Researcher: A glutamate on a helix of our target, a putative bacterial pterin-4-alpha-carbinolamine dehydratase, faces the backbone of a 63-residue minibinder.

The target sequence is: MKTLSDQQIRENLQQLDSTWQLEGQFIKRSFRLKDFTAAFSFMTAVALLAEKADHHPNWENSYNRVNIALTTHSAGGLTEKDFYLATKIDAYFRQIS

The starting binder is: DPALEDYLKNLLITMRPDIVGGKRVMHVSVLDPKTGEIFKKDITTKFLAVDGIIAAYNWYFLR

Computed backbone of the complex, before any changes:
């Protein structure tokens, strides 16, 4: 799996929600839900998306906040898998918002 | 329950994927910063994310 060039990263970021940010070898987004039940439900849905994609984020949850960070560790940087999963997460979040 | 919600506000749950010895692992932790209690578990099952969520929140709900 090849890592993406800087230009490819910028182009892919433009296709995502504007709150995704590049930080080192990660793209990251913070999600704030109404309460813990909503955050748990969101994480459960994202977990199924990650299993389906066979690609898993680094995650953090504190009450109604869910922080998701994506990278492809085996490639040493960002790949199309990271942006694909980010796209699916964005689509799901838009559906429940 | 207001006491449960206040307790929830202080927990930090993290899940980090890794490859250890050629096997996929999800490193799960739950930290209660008020008490300093830490739960850690490595998930090596077929469903890393789902089982990771279950492990973190089982510890959390069964305390």
């Amino acid at each position: 799996m090849k890592t993406l060039s800087d230009q490819q990263i910028r182009e892919n970021l433009q296709q995502l929600d504007s709150t995704w940010q590049l930080e080192g070898q990660f793209i990251k987004r913070s999600f704030r839900l109404k309460d813990f039940t909503a955050a748990f439900s969101f994480m459960t849905a994202v977990a199924l998306l990650a299993e389906k994609a066979d690609h898993h984020p680094n995650w953090e949850n504190s009450y109604n906040r869910v922080n998701i960070a994506l990278t492809t560790h085996s490639a040493g940087g960002l790949t199309e898998k990271d942006f694909y999963l980010a796209t699916k997460i964005d689509a799901y979040f838009r559906q429940i918002s | 329950d207001p006491a449960l919600e206040d307790y929830l506000k202080n927990l930090l749950i993290t899940m980090r994927p890794d490859i250890v010895g050629g096997k996929r692992v999800m490193h799960v932790s739950v930290l209660d910063p008020k008490t300093g209690e830490i739960f850690k578990k490595d998930i090596t099952t077929k469903f890393l994310a789902v089982d990771g969520i279950i492990a973190a929140y089982n510890w959390y709900f069964l305390r």

How do they fit together?

Modeller: Every structure and outcome here is a model's prediction, untested by experiment. That glutamate, E51, hydrogen-bonds to the backbone of binder residues 48 to 50, at the start of the second helix. The binder's first strand pairs with target W59 and N61, while its helices cover target F36, F40, M43 and Y63.

Researcher: What is the expected effect of the binder mutations P17N and Y57V?

Modeller: They are expected to diminish binding. Strand residue P17 rests against target H56, P57 and N58, while Y57, in the second helix, touches target F36 and F40 and hydrogen-bonds to N61. Losing both rings may loosen the fit, but this candidate cannot be placed reliably.

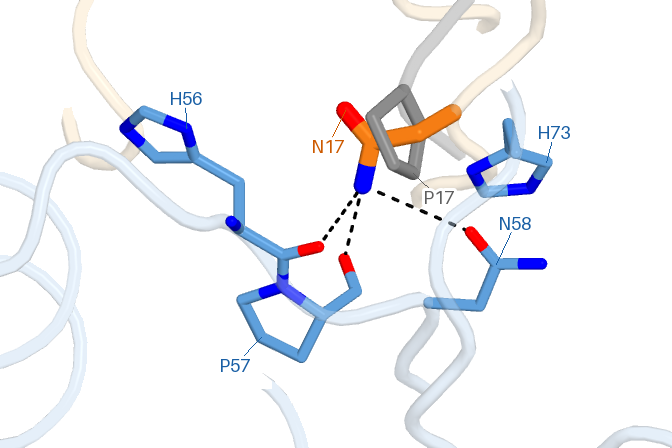
P17N near target H56, P57 and N58, with the old side chain gray, the new one orange and target residues blue. Here and below, any dashes link polar atoms that lie close in one sampled model; the text goes by what most predictions agree on, which may be fewer bonds.

Researcher: Is binding preserved, improved or reduced following E5W and F47N?

Modeller: Predicted binding is preserved, so the start remains the working design. In the first helix, W5 trades a hydrogen bond to target Y63 for packing against F36. Loop residue N47 meets target E51, as the phenylalanine does.

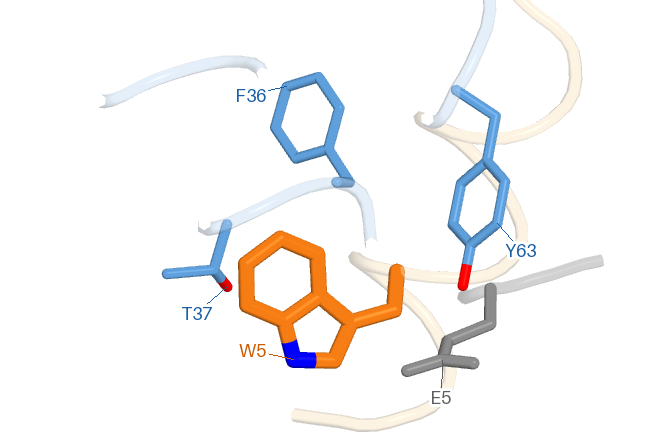
E5W beside target F36, T37 and Y63.

Researcher: If the binder carried I13V, would binding get stronger?

Modeller: Yes, it is predicted to, and I13V joins the working design. The smaller strand residue keeps its backbone hydrogen bond with target N61. Binder Y57 gains contact with target M43, and binder F61 with target F40, perhaps because the second helix settles differently.

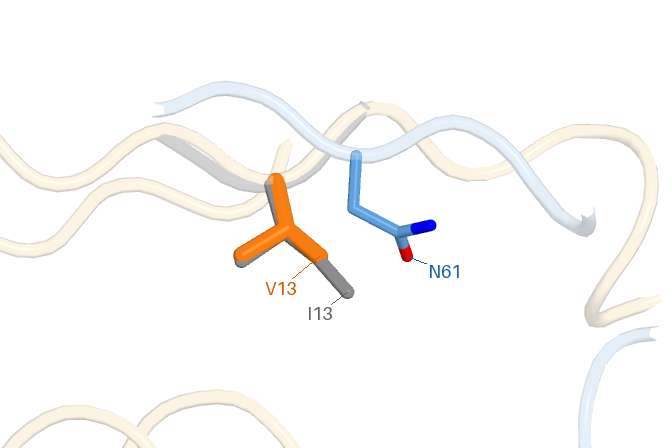
I13V beside target N61.

Researcher: Does L48K give the target a stronger partner than the working design?

Modeller: No, a far weaker one in the model. Lysine keeps the backbone bond to target E51 but loses leucine's packing against H56. Binder V50 also loses its bond to E51. A positive charge may be ill suited to the start of this helix, even with a glutamate nearby.

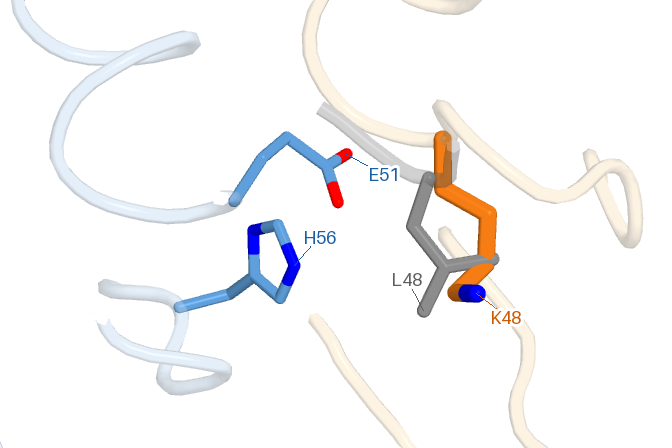
L48K with target E51 and H56.

Researcher: What should R24Y with A49M do?

Modeller: They are expected to diminish binding greatly, and no dependable arrangement emerges. Tyrosine cannot replace the salt bridge from R24, on the second strand, to target D54. Methionine may crowd the place where A49 meets target A47 and E51. Either could be responsible.

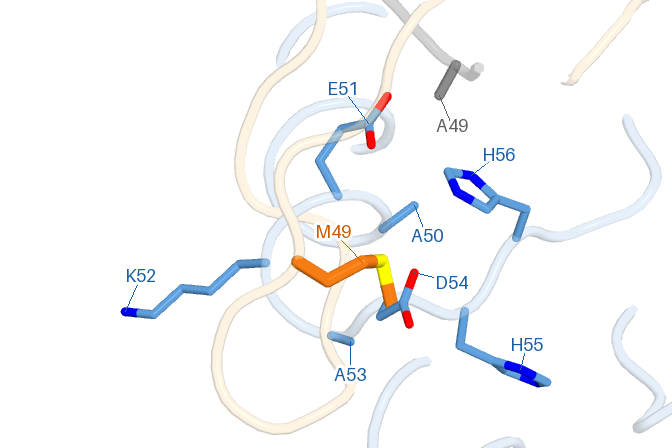
A49M laid onto the earlier design's pose, near target E51, D54 and H56.

Researcher: Is binding preserved, improved or reduced with V13Y, R16T and I53W?

Modeller: Greatly reduced, by prediction. Y13 adds packing against target N61, and T16, like the arginine, only grazes N58. In the second helix, W53 keeps target F40 but loses M43, and binder Y57 loses M43 too. The two large rings may overfill this region.

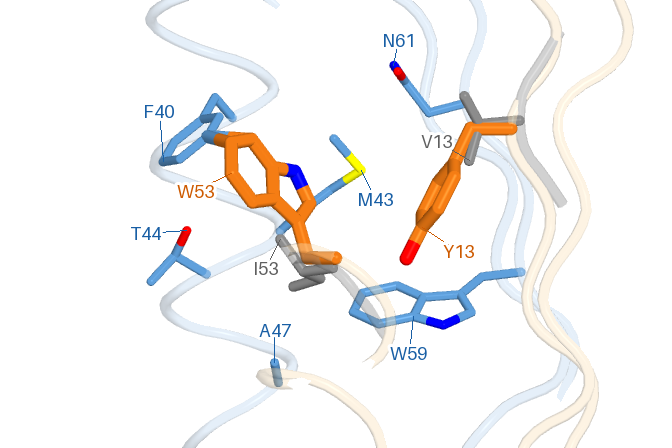
I53W and V13Y among target F40, M43, W59 and N61.

Researcher: Would F47V make binding stronger?

Modeller: No, it is predicted to weaken. Valine scarcely reaches target E51, and binder A49's packing and V50's hydrogen bond there both disappear. Since asparagine keeps contact in the earlier candidate, valine's short, branched shape may matter more than the missing ring.

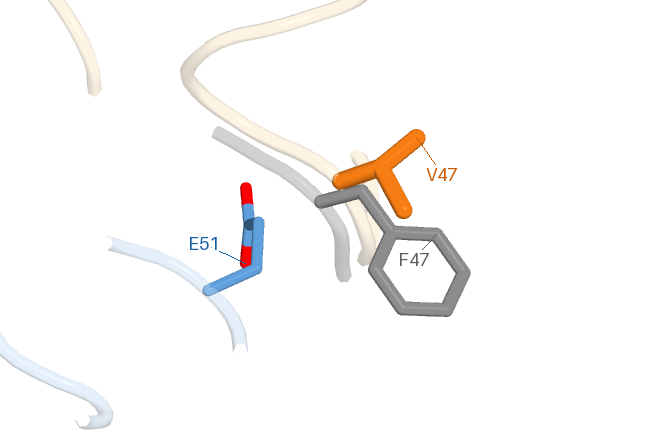
F47V beside target E51.

Researcher: Does L12N make a stronger partner?

Modeller: No, a weaker one as modelled. This strand position swaps packing against target E60 for a hydrogen bond, while binder Y60 and F61 lose touch with target F36 and F40, respectively. A hydrogen bond competing with water may not repay the lost packing.

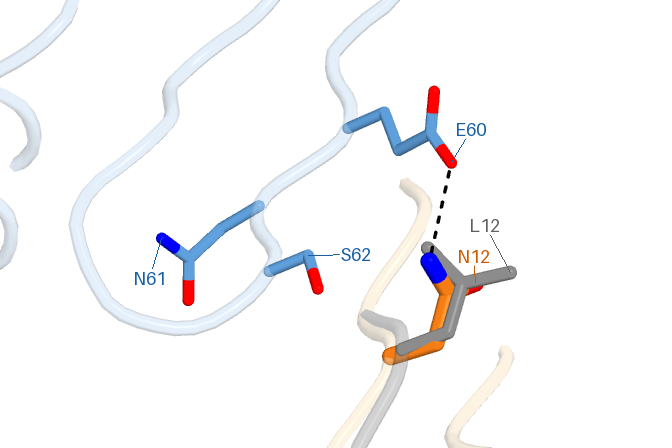
L12N with target E60, N61 and S62.

Researcher: What is expected from R16K, R24Y and F47Y together?

Modeller: They are expected to diminish binding. K16 still only brushes target N58, and Y47 maintains the contact with E51. Y24, however, gives up the salt bridge to target D54 without a steady replacement. That is a plausible cause, though the candidate does not isolate it.

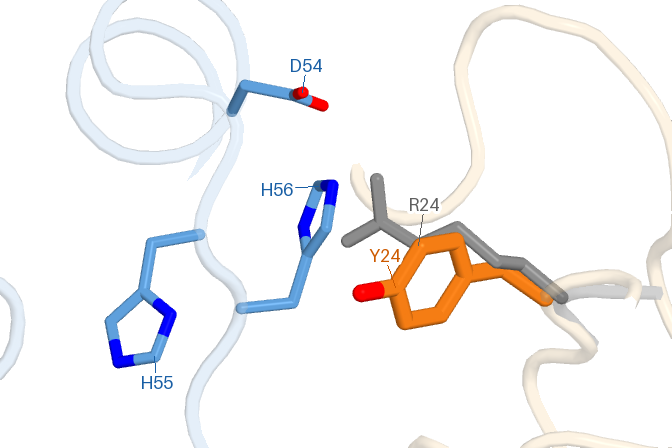
R24Y near target D54, H55 and H56.

Researcher: Does P33R preserve, improve or reduce binding?

Modeller: It improves predicted binding and is carried forward. The loop proline has no lasting contact with the target, whereas arginine hydrogen-bonds to target S62, presumably thanks to its reach. Binder L8 also gains target Y63, although the second helix sheds some packing.

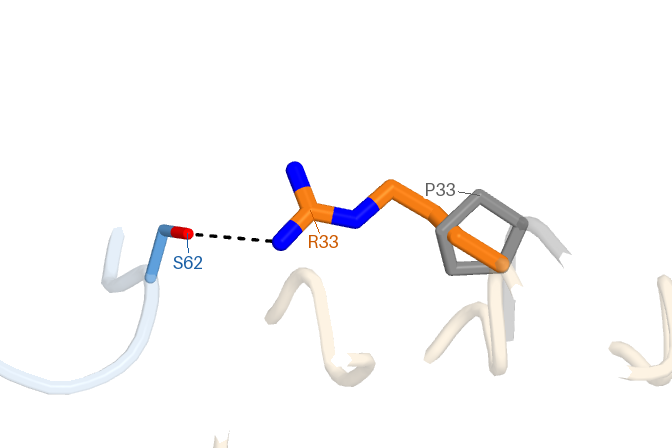
P33R beside target S62.

Researcher: If the binder carried L8I and L12F, would binding strengthen?

Modeller: Yes, in the prediction, and both enter the working design. I8, in the first helix, still lies against target F36 and Y63, and F12 against E60. Binder A49 and V50 gain packing with target E51, and binder Y57 with target M43. The new nonpolar shapes may seat the binder better, but neither earns the credit alone.

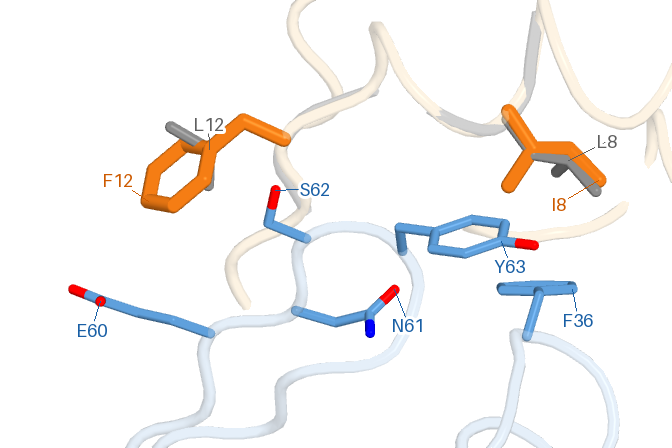
L8I and L12F with target F36, E60 and Y63.

Researcher: Do L11R and F61E give the target a stronger partner?

Modeller: No, the prediction is a weaker one. Strand position 11 stays at the margin of target N61, S62 and Y63. In the second helix, F61E removes the contact with target F40, probably because a carboxylate is a poor match for a nonpolar ring. Their separate effects are unknown.

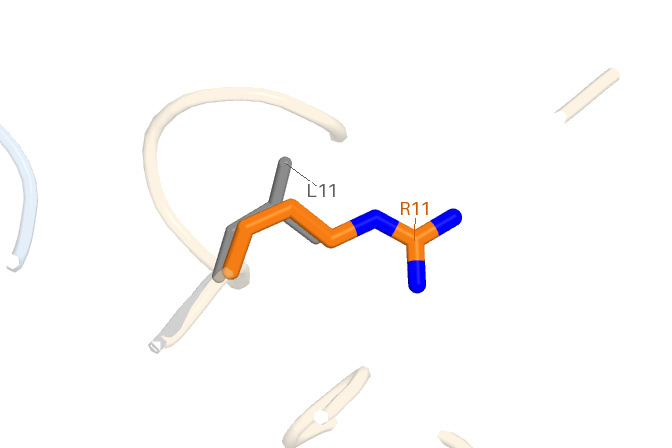
L11R, with no target residue close enough to be drawn.

Researcher: What is the expected effect of M15F?

Modeller: Essentially none is expected, so M15 stays. Both residues pair with the backbone of target W59 and lie against that tryptophan. Added contacts, from binder T14 to target E60 and binder I53 to W59, bring no clear benefit.

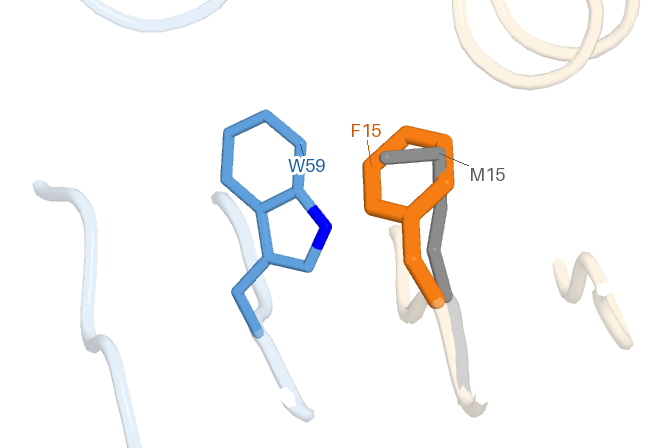
M15F beside target W59.

Researcher: Is binding preserved, improved or reduced following D18Q, V50R and Y60W?

Modeller: Reduced, according to the model. Strand residue Q18 loses a faint contact with target H73, and helix residue W60 loses target F36. R50 gives up both the packing and the backbone bond with target E51, suggesting that an opposite charge is no substitute for fit. All three mutations may contribute.

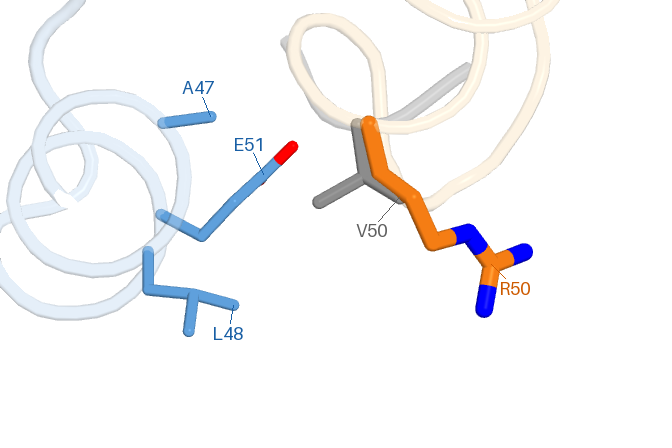
V50R near target A47, L48 and E51.

Researcher: Would binding get stronger with E5Q and A49Q?

Modeller: No, it is predicted to weaken sharply. Q5 loses both the hydrogen bond and the packing with target Y63. Q49 keeps target A47 and reaches H56 and W59, but parts from E51. The longer side chain may displace the start of the helix, though the loss at Y63 could matter too.

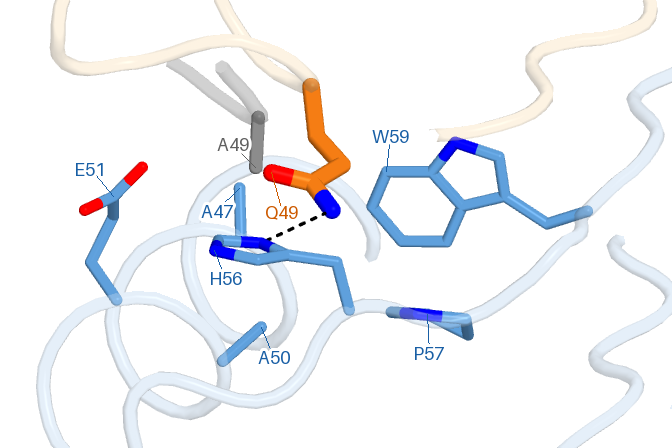
A49Q among target A47, E51, H56 and W59.

Researcher: Do V13M, F47Y and I53L make a stronger partner than the working design?

Modeller: Yes, a stronger one by prediction, and all three are kept. M13 retains the backbone bond with target N61 and now reaches M43. L53 keeps target M43 but leaves F40, while Y47 stays against E51. Binder R24 gains a hydrogen bond to target H56 as binder Y57 loses its bond to N61. Flexible methionine may share the space around M43 well with leucine, but no mutation is isolated.

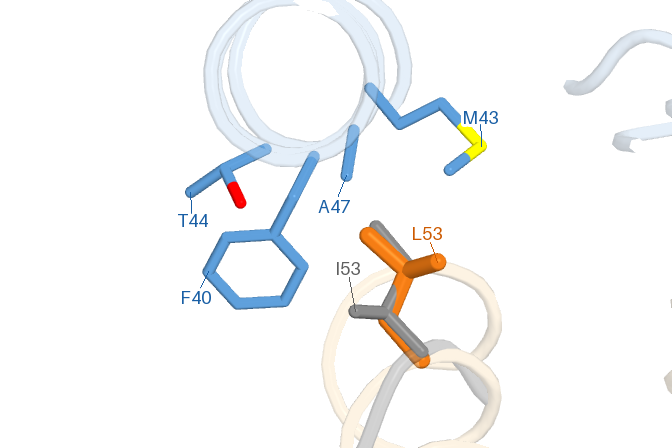
I53L with target F40, M43, T44 and A47.

Researcher: Which candidate is best overall?

Modeller: That one, carrying L8I, L12F, I13M, P33R, F47Y and I53L relative to the start. Its predicted binding is far better, and its interface is modelled with confidence.

Its sequence is: DPALEDYIKNLFMTMRPDIVGGKRVMHVSVLDRKTGEIFKKDITTKYLAVDGLIAAYNWYFLR

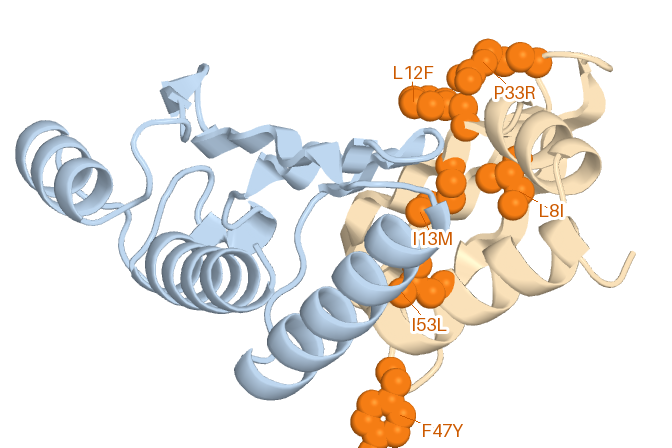
The final complex, with the target pale blue, the binder pale orange and side chains that differ from the start as orange spheres.

Researcher: What does this target want from a binder?

Modeller: The predictions favor backbone hydrogen bonds in two places: binder positions 13 and 15 pairing with target N61 and W59, and positions 48 to 50 meeting target E51. That helix start does best with leucine, alanine and valine, preceded by a side chain that reaches E51, such as tyrosine.

Around these, they favor nonpolar packing: binder I8 on target F36 and Y63, F12 on E60, methionine or phenylalanine at 15 on W59, and M13 and L53 on M43. Binder P17 lies against target H56, and aromatic rings at 57, 60 and 61 cover target F36 and F40. The favored polar links run from binder E5, R24 and R33 to target Y63, D54 and S62, respectively.

They disfavor asparagine at 12, valine at 47 and lysine at 48. Combined mutations also argue, less certainly, against long side chains at 49 or 50, large rings at both 13 and 53, glutamate at 61, and giving up the salt bridge to target D54.